Client: What surface does this antibody Fv cover on its target, an HNH endonuclease from Enterococcus?

The target sequence: MPIDSFYKSKRWIKKKNAILRRYQYECQESKRYGIRVKAEMVHHIYPRKEYPELAFVDWNLLPLTHKKHNMFHDRENDEIIGEGLYWQRKRQKEFERWKKDRESPPPFEI

The starting design: VH: QVQLQQSGGGSVKPGGSLKLSCSASGFDVSRYWMSWVRQTPEKRLEWVASMIARDIRDYPDTVKGRFTISRDTVKNIVYLQMSSLRSEDTAMYYCVRLGEYNSYWGQGTTVTVSS VL: DVLLTQTPLSLPVSLGEQASISCRSSQSLLGNSLGGGLEWYLQKPGQSPKLLIYKTSNRASGVPDRFSGSGSGTDFTLKISRVEAEDLGIYYCFQLNLTSQTFGGGTKLEIK

In silico complex, binder last:
């Protein structure tokens, strides 16, 4: 299968690194439990395949270890489960605002 | 194979309490969105509790403050603690694992609240 | 809260006929939890409800292709192209968001 070129794009690598630096390279799920662990990747809280417009939006981006990221997914169904749903709930207000804006004339972008 | 085996139903007078159990096999209850749904004698389905992740529990106003969903992750059991029961709580209670592509339902447990 | 209104409440059919059940939502279901859209369930006599359709139009595993779902936003339809005896029971539409879950009032599919 072809490798998803999105994760190799210059734009994504730049955004990922900026997000990691903003969070001092700390896994945010481990931080919920008072544990400081270096993040290894950036997770899309609302999945990119369903929500491509949120791919670069800061509130949708979450530094994690690979272990924590794997726990957010059902391996067989590519489905967000468990604590992945906690983070979706935590960003629900931002998500609902984005949905309302999408149903209206487009806002300006910077 | 995903299975949900329920127990703990029965008859109780108004004001009483019951604790329903839902024993899960084939998956870890801590990793999935778990829910309790009841079916009234009129065959209406009503959601009464859900648990997302470790910390999030939600209830409709009709049972909020009277019902509590919880789990034991070692025994892999989901519970519904019901208190201050009323005649309108009489129903078949189902334990449900929610999912994007499938849902899994227990066999149901009857709760009857009558004088 | 989201309200789901199902029509009809009772649907008598002859075997082999088409059946059509409507569900209307008080709010748009675009972007609802678990991939959005509306679900349909069938409860056969003596059984627990079983998922037929997820995300408005996708058949769950093992569901015959005579079942089809359609709709968008607030108006949804379940169609059964040729009703068989095993299709009899009560059909419910269902929506799920991160804070609440709602079922329609049900439609009893029964033989004329």
């Amino acid at each position: 299968m072809p490798i998803d070129s999105f994760y190799k794009s210059k734009r994504w690598i730049k955004k990922k690194n900026a997000i990691l630096r903003r969070y001092q390279y700390e896994c945010q799920e481990s931080k919920r439990y008072g544990i400081r662990v270096k993040a290894e990747m950036v997770h899309h809280i609302y999945p990119r395949k369903e929500y491509p417009e949120l791919a670069f939006v800061d509130w949708n981006l979450l530094p994690l270890t690979h272990k924590k990221h794997n726990m957010f997914h059902d391996r067989e169904n590519d489905e967000i489960i468990g604590e992945g749903l906690y983070w979706q709930r935590k960003r629900q207000k931002e998500f609902e605002r984005w949905k309302k804006d999408r149903e209206s004339p487009p806002p300006f972008e910077i | 194979q995903v299975q949900l085996q329920q127990s703990g139903g029965g008859s109780v007078k108004p004001g009483g309490s019951l604790k329903l159990s839902c024993s899960a096999s084939g998956f870890d209850v801590s990793r999935y969105w778990m829910s309790w749904v009841r079916q009234t004698p009129e065959k209406r389905l009503e959601w009464v509790a859900s648990m997302i992740a470790r910390d999030i529990r939600d209830y409709p106003d009709t049972v909020k403050g009277r019902f509590t969903i919880s789990r034991d992750t070692v025994k892999n059991i989901v519970y519904l603690q019901m208190s201050s029961l009323r005649s309108e709580d009489t129903a078949m209670y189902y334990c449900v694992r929610l999912g994007e592509y499938n849902s899994y339902w227990g066999q149901g447990t009857t709760v009857t609240v009558s004088s | 809260d989201v309200l789901l209104t199902q029509t009809p409440l009772s649907l008598p059919v002859s075997l082999g006929e088409q059946a059509s059940i409507s569900c209307r939502s008080s709010q748009s279901l675009l972007g609802n939890s678990l991939g959005g859209g509306l679900e349909w369930y069938l409860q056969k006599p003596g059984q627990s409800p079983k998922l037929l359709i997820y995300k408005t139009s996708n058949r769950a595993s093992g569901v015959p292709d005579r079942f089809s779902g359609s709709g968008s936003g607030t108006d949804f339809t379940l169609k059964i192209s040729r009703v068989e005896a095993e299709d009899l029971g009560i059909y419910y539409c269902f929506q799920l968001n991160l804070t609440s879950q709602t079922f329609g009032g049900g439609t009893k599919l029964e033989i004329k």

Consultant: It covers a largely helical face and the adjoining loops. Target I81, L85 and Y86 offer nonpolar surface, R32 and R89 positive charge, and E50, E79 and E83 negative charge. The structures and binding effects, however plausible, are computed, not measured. Binder residues carry HC for heavy chain or LC for light chain, and unprefixed residues are the target's. Numbering is sequential along each chain.

Client: In the first trial, do HC R54A, HC Y101N and LC G31F make binding tighter or looser than in the starting design?

Consultant: Looser, by prediction, so the start remains the incumbent, our best design so far. In CDR-H2, HC R54 lies against Y33 and makes a backbone hydrogen bond to E83; alanine keeps neither contact. In CDR-H3, asparagine hardly reaches N77 and E79, where HC Y101 rested. LC F31, in CDR-L1, finds no stable partner. Lost packing may explain the result, though no edit is isolated.

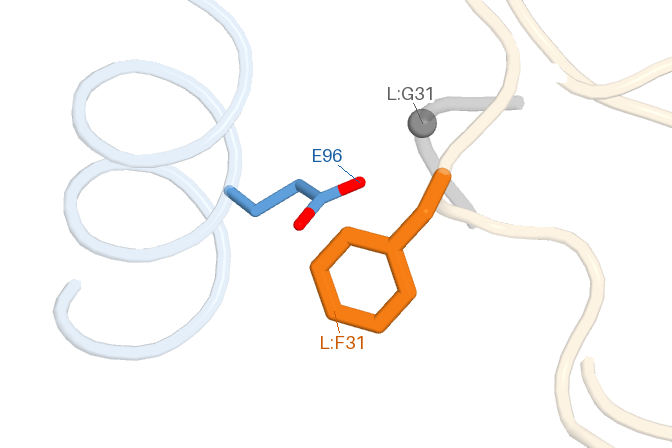
LC G31F near target E96, with the old binder laid onto the new pose, the old side chain gray, the new one orange and the target's residues blue. Each close-up shows one of several predicted models, with close polar atoms joined by dashes; the text follows the consensus of the predictions, so the two can differ.

Client: Are HC R31M, HC R54V and LC L30S together likely to harm binding?

Consultant: Yes, they are predicted to be very harmful. In the incumbent, HC R31 of CDR-H1 hydrogen-bonds to the backbone of M71 and H73, HC R54 meets Y33, and LC L30 grazes K99 and E103. Methionine cannot donate arginine's hydrogen bonds, but the variant cannot be placed reliably, so its contacts are unknown.

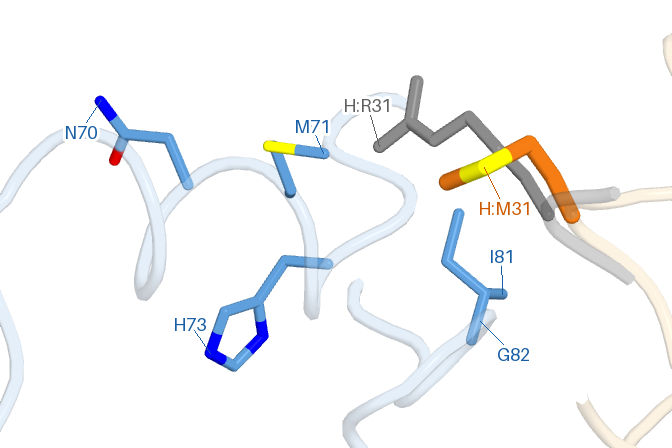
HC R31M beside target M71, H73, I81 and G82.

Client: How do HC E100N, LC S28N and LC L98I alter the interaction?

Consultant: The modelled interaction is diminished. HC N100 removes a negative charge near E50 and E79, and LC N28 gains closer contact with E103, both seemingly helpful. In CDR-L3, however, LC I98 trades Q88 for L85 and loses the backbone hydrogen bond to R89. Isoleucine branches nearer the backbone than leucine and may fit this helix less well.

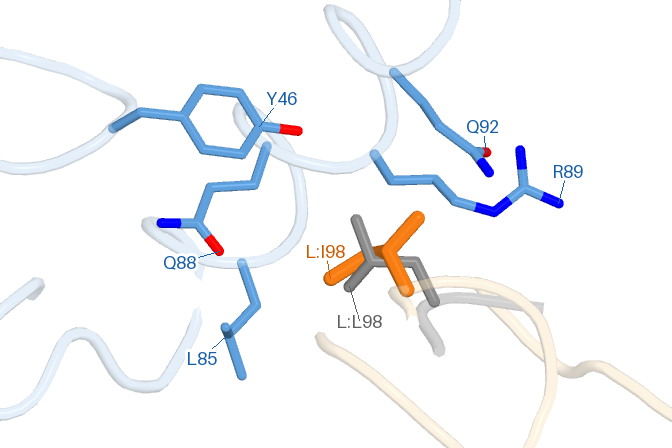
LC L98I among target L85, Q88, R89 and Q92.

Client: With HC R31N alone, is binding tighter or looser than the incumbent's?

Consultant: Looser, in the prediction. Asparagine preserves the packing against I81 and the backbone-to-backbone hydrogen bond with G82, but loses arginine's bonds to M71 and H73, presumably for lack of reach. HC W33 also comes away from L85. In this background, a new hydrogen bond from LC N32 to K99 apparently does not compensate.

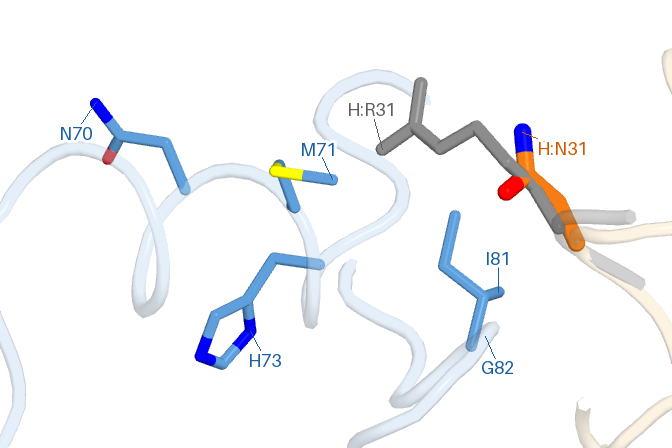
HC R31N with target M71, H73, I81 and G82.

Client: Is combining HC A53V, HC D58W and LC L30W likely to hurt?

Consultant: Yes, a large loss of binding is expected, and no trustworthy pose emerges. In CDR-H2, the incumbent's HC A53 sits against E83 and Y86, and HC D58 forms a salt bridge with R89 that tryptophan cannot make. LC L30 is peripheral. All three side chains grow, so crowding is also possible.

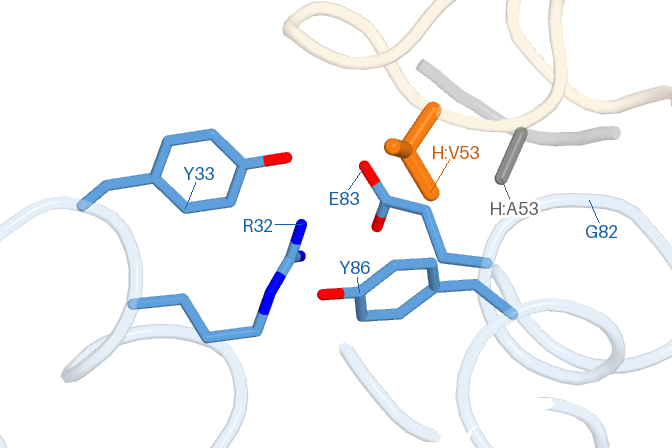
HC A53V near target R32, Y33, E83 and Y86.

Client: State how LC T99A changes the interaction.

Consultant: It is predicted to weaken. This CDR-L3 threonine leans on R89, whereas alanine only brushes Q92. Trimming away the hydroxyl and methyl groups seems to cost useful contact in this setting. The starting design is still the incumbent.

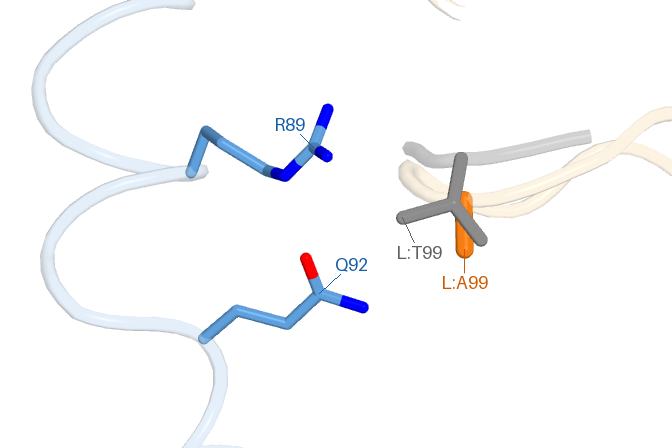
LC T99A beside target R89 and Q92.

Client: Does the HC D55E variant bind more tightly or more loosely?

Consultant: More tightly, by prediction, and it becomes the incumbent, carrying HC E55 forward. Both acids form a salt bridge from CDR-H2 to R32, so the contacts alone do not explain the gain. Glutamate's extra methylene may let the charges pair with less strain.

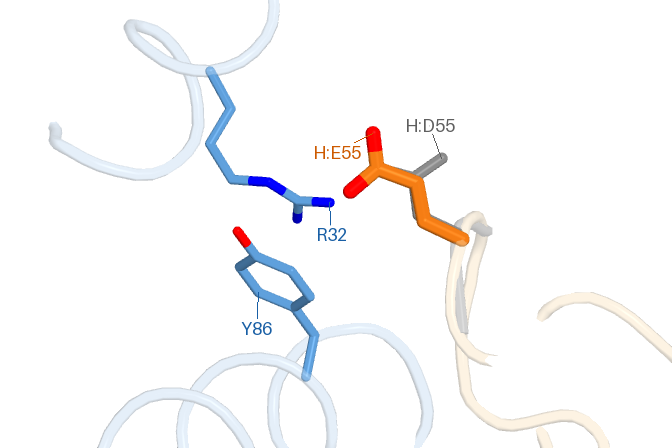
HC D55E with target R32 and Y86.

Client: Is HC A53G likely to be harmful?

Consultant: No, its computed effect is about neutral, and the incumbent keeps alanine. HC A53 nestles against E83 and Y86, while glycine merely skims G82 and E83. The methyl group's contact appears to be worth little, or added flexibility may offset its loss.

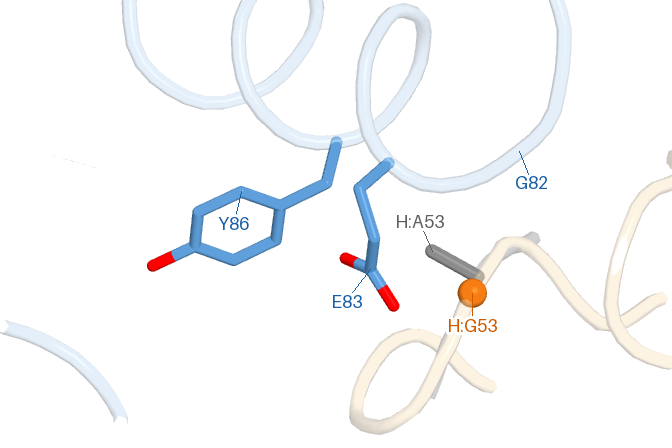
HC A53G beside target G82, E83 and Y86.

Client: What do HC E55W, HC G99H and LC L98H do to the interaction?

Consultant: They greatly diminish it in the prediction, leaving no dependable pose to inspect. The edits remove the acid paired with R32 and the leucine lying along Q88, R89 and Q92. They also put a ring in CDR-H3 where glycine just reached E79. Any of these could contribute.

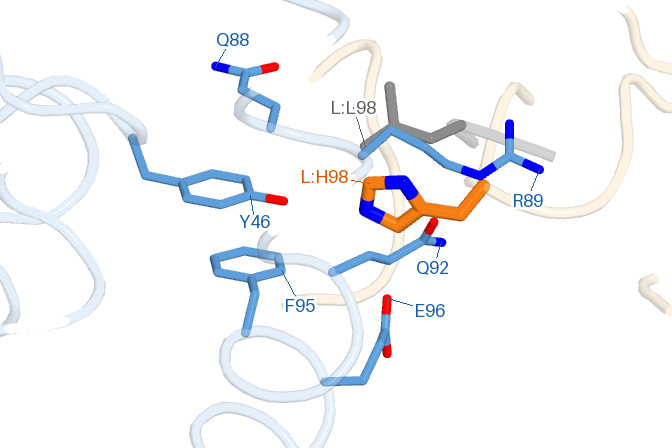
LC L98H near target Q88, R89 and Q92, with the variant laid onto the earlier design's pose.

Client: Is binding tighter or looser with HC I52Y, HC E55D and HC D58E?

Consultant: Much looser, as modelled. HC Y52 retains isoleucine's contact with L85 and adds packing and a hydrogen bond to R89, and HC E58 preserves the salt bridge to R89. But HC D55 loses R32, and HC I56 slips off R89. Since aspartate reached R32 in the starting design, these CDR-H2 edits may jointly shift the loop.

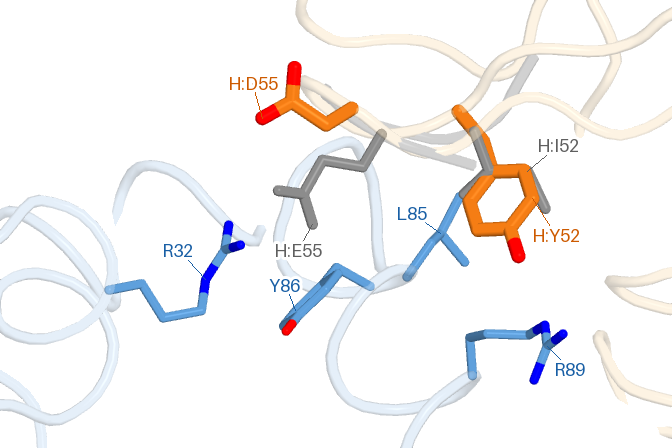
HC I52Y and HC E55D with target R32, L85, Y86 and R89.

Client: Is HC I56F likely to damage binding?

Consultant: Yes, the predicted damage is large. Like isoleucine, phenylalanine contacts Y86 and R89, and it also reaches K90. Its neighbors pay, however: HC A53 loses its packing with E83, HC R54 loses its backbone hydrogen bond there, and the acidic HC E55 ends up near that same acid. The larger ring seems to disturb how CDR-H2 sits.

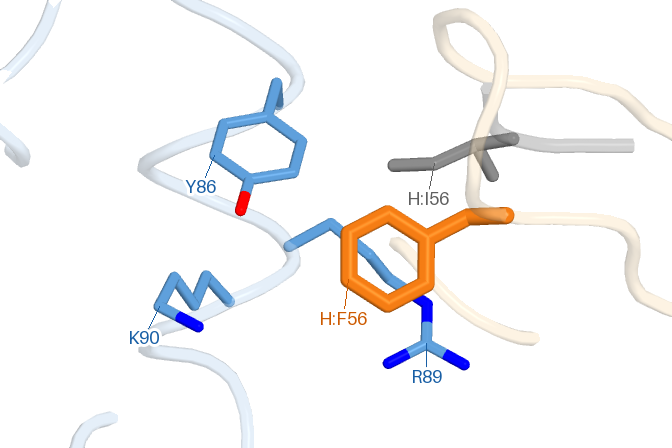
HC I56F against target Y86, R89 and K90.

Client: State how HC R31N, HC W33L and LC T99A together alter the interaction.

Consultant: The predicted interaction is enhanced, and all three edits join HC E55 in the new incumbent. HC N31 gives up M71 but holds I81 and G82. HC L33, in CDR-H1, only grazes L85, where tryptophan packed. LC A99 now keeps threonine's contact with R89. Elsewhere, HC I52 gains packing with R89, HC E55 with Y86 and LC N97 with Q92, while HC E100 loses it with E79, HC Y101 with N77 and LC L98 with Q92.

HC R31N and LC T99A each fared worse alone in the starting design, so context matters. The binder may settle differently with a smaller residue at HC 33, but that edit is not isolated, and HC E55 is now present too.

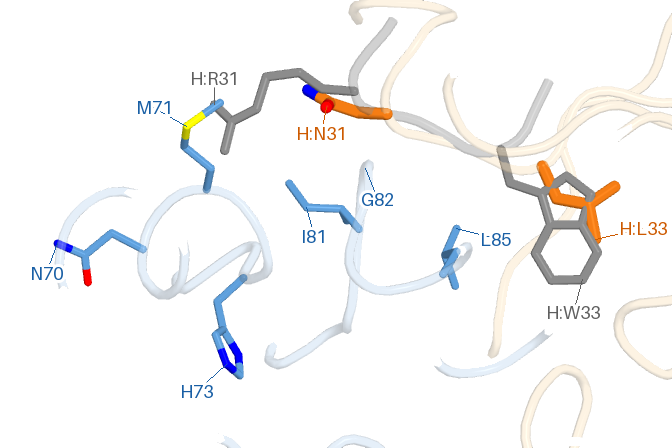
HC R31N and HC W33L near target M71, I81, G82 and L85.

Client: Does LC L29F tighten or loosen binding relative to this incumbent?

Consultant: Neither; it is predicted to bind about as well, and leucine stays. This CDR-L1 position exchanges a glancing contact with K99 for one with E103, while LC L30 stops packing against E103. It probably lies too near the rim for this swap to matter much.

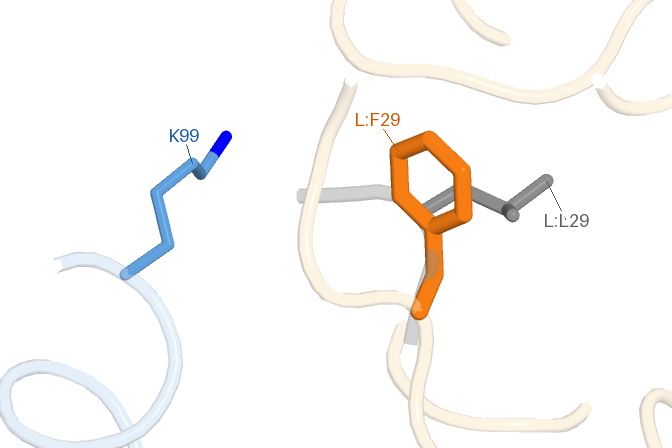
LC L29F near target K99.

Client: Are HC S30Y, HC R54V and LC A99D likely to be harmful?

Consultant: Yes, weaker binding is expected. HC S30 scarcely met G82, whereas tyrosine lies against E83 and hydrogen-bonds to it. HC V54 keeps the backbone bond to E83 but loses Y33. LC D99 holds R89 and bonds to Q92, yet brings negative charge near E96. LC N97 also leaves Q92, and LC L98 loses its backbone bond to R89. The costs appear to outweigh the new bonds.

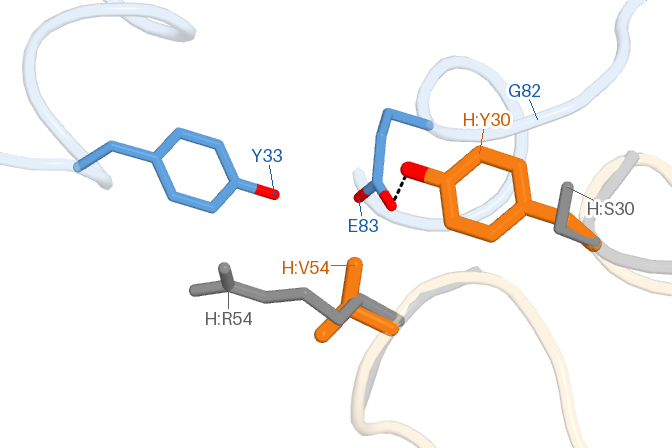
HC R54V and HC S30Y with target Y33, G82 and E83.

Client: How does the interaction respond to HC L33Q, HC R54N and HC E55D?

Consultant: It is sharply diminished, by prediction. HC Q33, like leucine, hardly meets L85. HC N54 retains only faint contact with Y33 and E83, and HC D55 still pairs with R32 but no longer rests on Y86. LC L98 again loses its backbone bond to R89. Shortening two adjacent CDR-H2 side chains plausibly loosens the fit, though the edits cannot be separated.

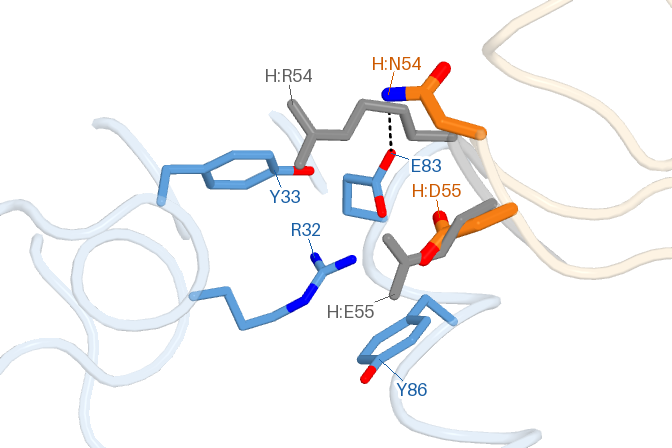
HC R54N and HC E55D beside target R32, Y33, E83 and Y86.

Client: Do LC S33Y, LC K55A and LC L98I give tighter or looser binding?

Consultant: Far looser, as computed. In CDR-L1, LC S33 sits against Y46 and F95; tyrosine instead meets L85 and Q88, bonding to the backbone of L85. In CDR-L2, alanine removes lysine's marginal contact with E50. LC I98 still lies along the helix, but without leucine's backbone bonds to R89 and Q92, and both its neighbors lose packing. That suggests CDR-L3 is displaced.

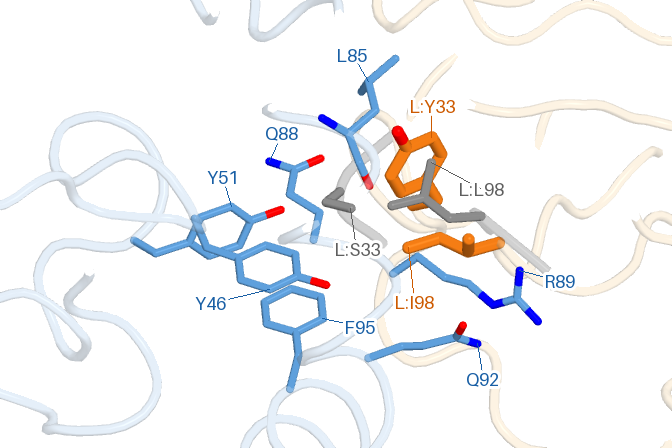
LC L98I and LC S33Y among target Y46, L85, Q88, R89, Q92 and F95.

Client: Is HC L33S likely to hurt binding?

Consultant: Yes, it is predicted to be harmful. Both side chains make only slight contact with L85, but with serine, HC I52 leaves R89, LC N97 leaves Q92, and LC L98 loses its backbone bond to Q92. Leucine's bulk may support the surrounding loops.

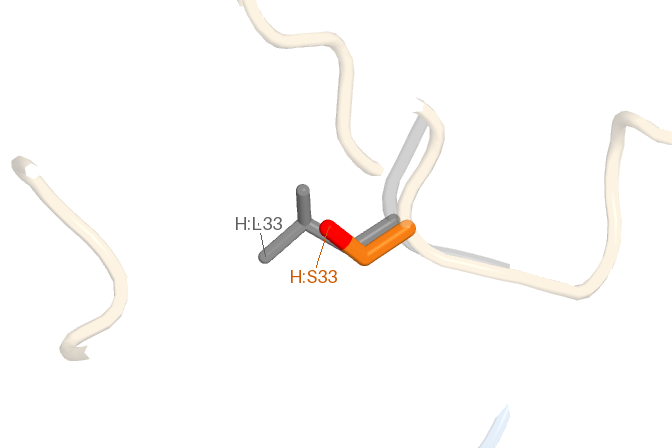
HC L33S, with no target residue close enough to be drawn.

Client: Which design is best overall?

Consultant: The incumbent carrying HC R31N, HC W33L, HC D55E and LC T99A. It is predicted to bind far better than the start, with a confidently modelled interface.

Its sequence: VH: QVQLQQSGGGSVKPGGSLKLSCSASGFDVSNYLMSWVRQTPEKRLEWVASMIAREIRDYPDTVKGRFTISRDTVKNIVYLQMSSLRSEDTAMYYCVRLGEYNSYWGQGTTVTVSS VL: DVLLTQTPLSLPVSLGEQASISCRSSQSLLGNSLGGGLEWYLQKPGQSPKLLIYKTSNRASGVPDRFSGSGSGTDFTLKISRVEAEDLGIYYCFQLNLASQTFGGGTKLEIK

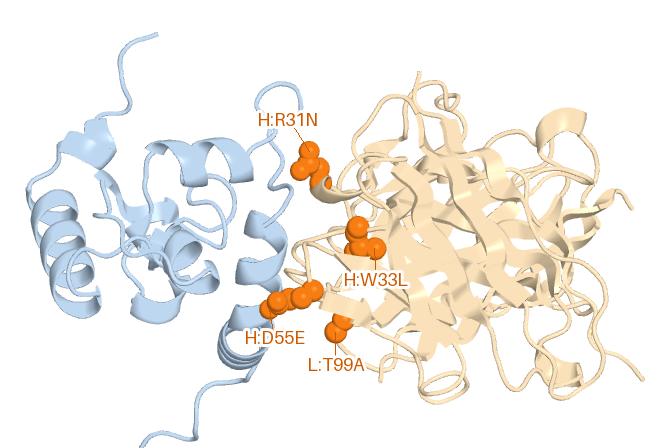
The whole final complex, with the target pale blue, the binder pale orange and side chains that differ from the start as orange spheres.

Client: What does this target want from a binder?

Consultant: The predictions favor a closely fitted CDR-H2, with acids facing the target's arginines: glutamate at HC 55 for R32 and aspartate at HC 58 for R89. Aliphatic HC I52 and HC I56 cover L85, Y86 and R89, alanine or glycine suits HC 53, and the long HC R54 reaches Y33. In CDR-L3, they favor leucine at LC 98, with its backbone bonds to R89 and Q92. The evidence for HC 52, HC 54, HC 58 and LC 98 comes only from combined edits.

HC N31 against I81 and G82, HC L33 near L85 and LC A99 against R89 are favored as a set. The predictions discourage phenylalanine at HC 56 and serine at HC 33, and less certainly a shorter residue at HC 54, isoleucine at LC 98 or an acid near E96. Overall, they favor preserving the fit of CDR-H2 and CDR-L3 over adding contacts with bulky aromatic rings.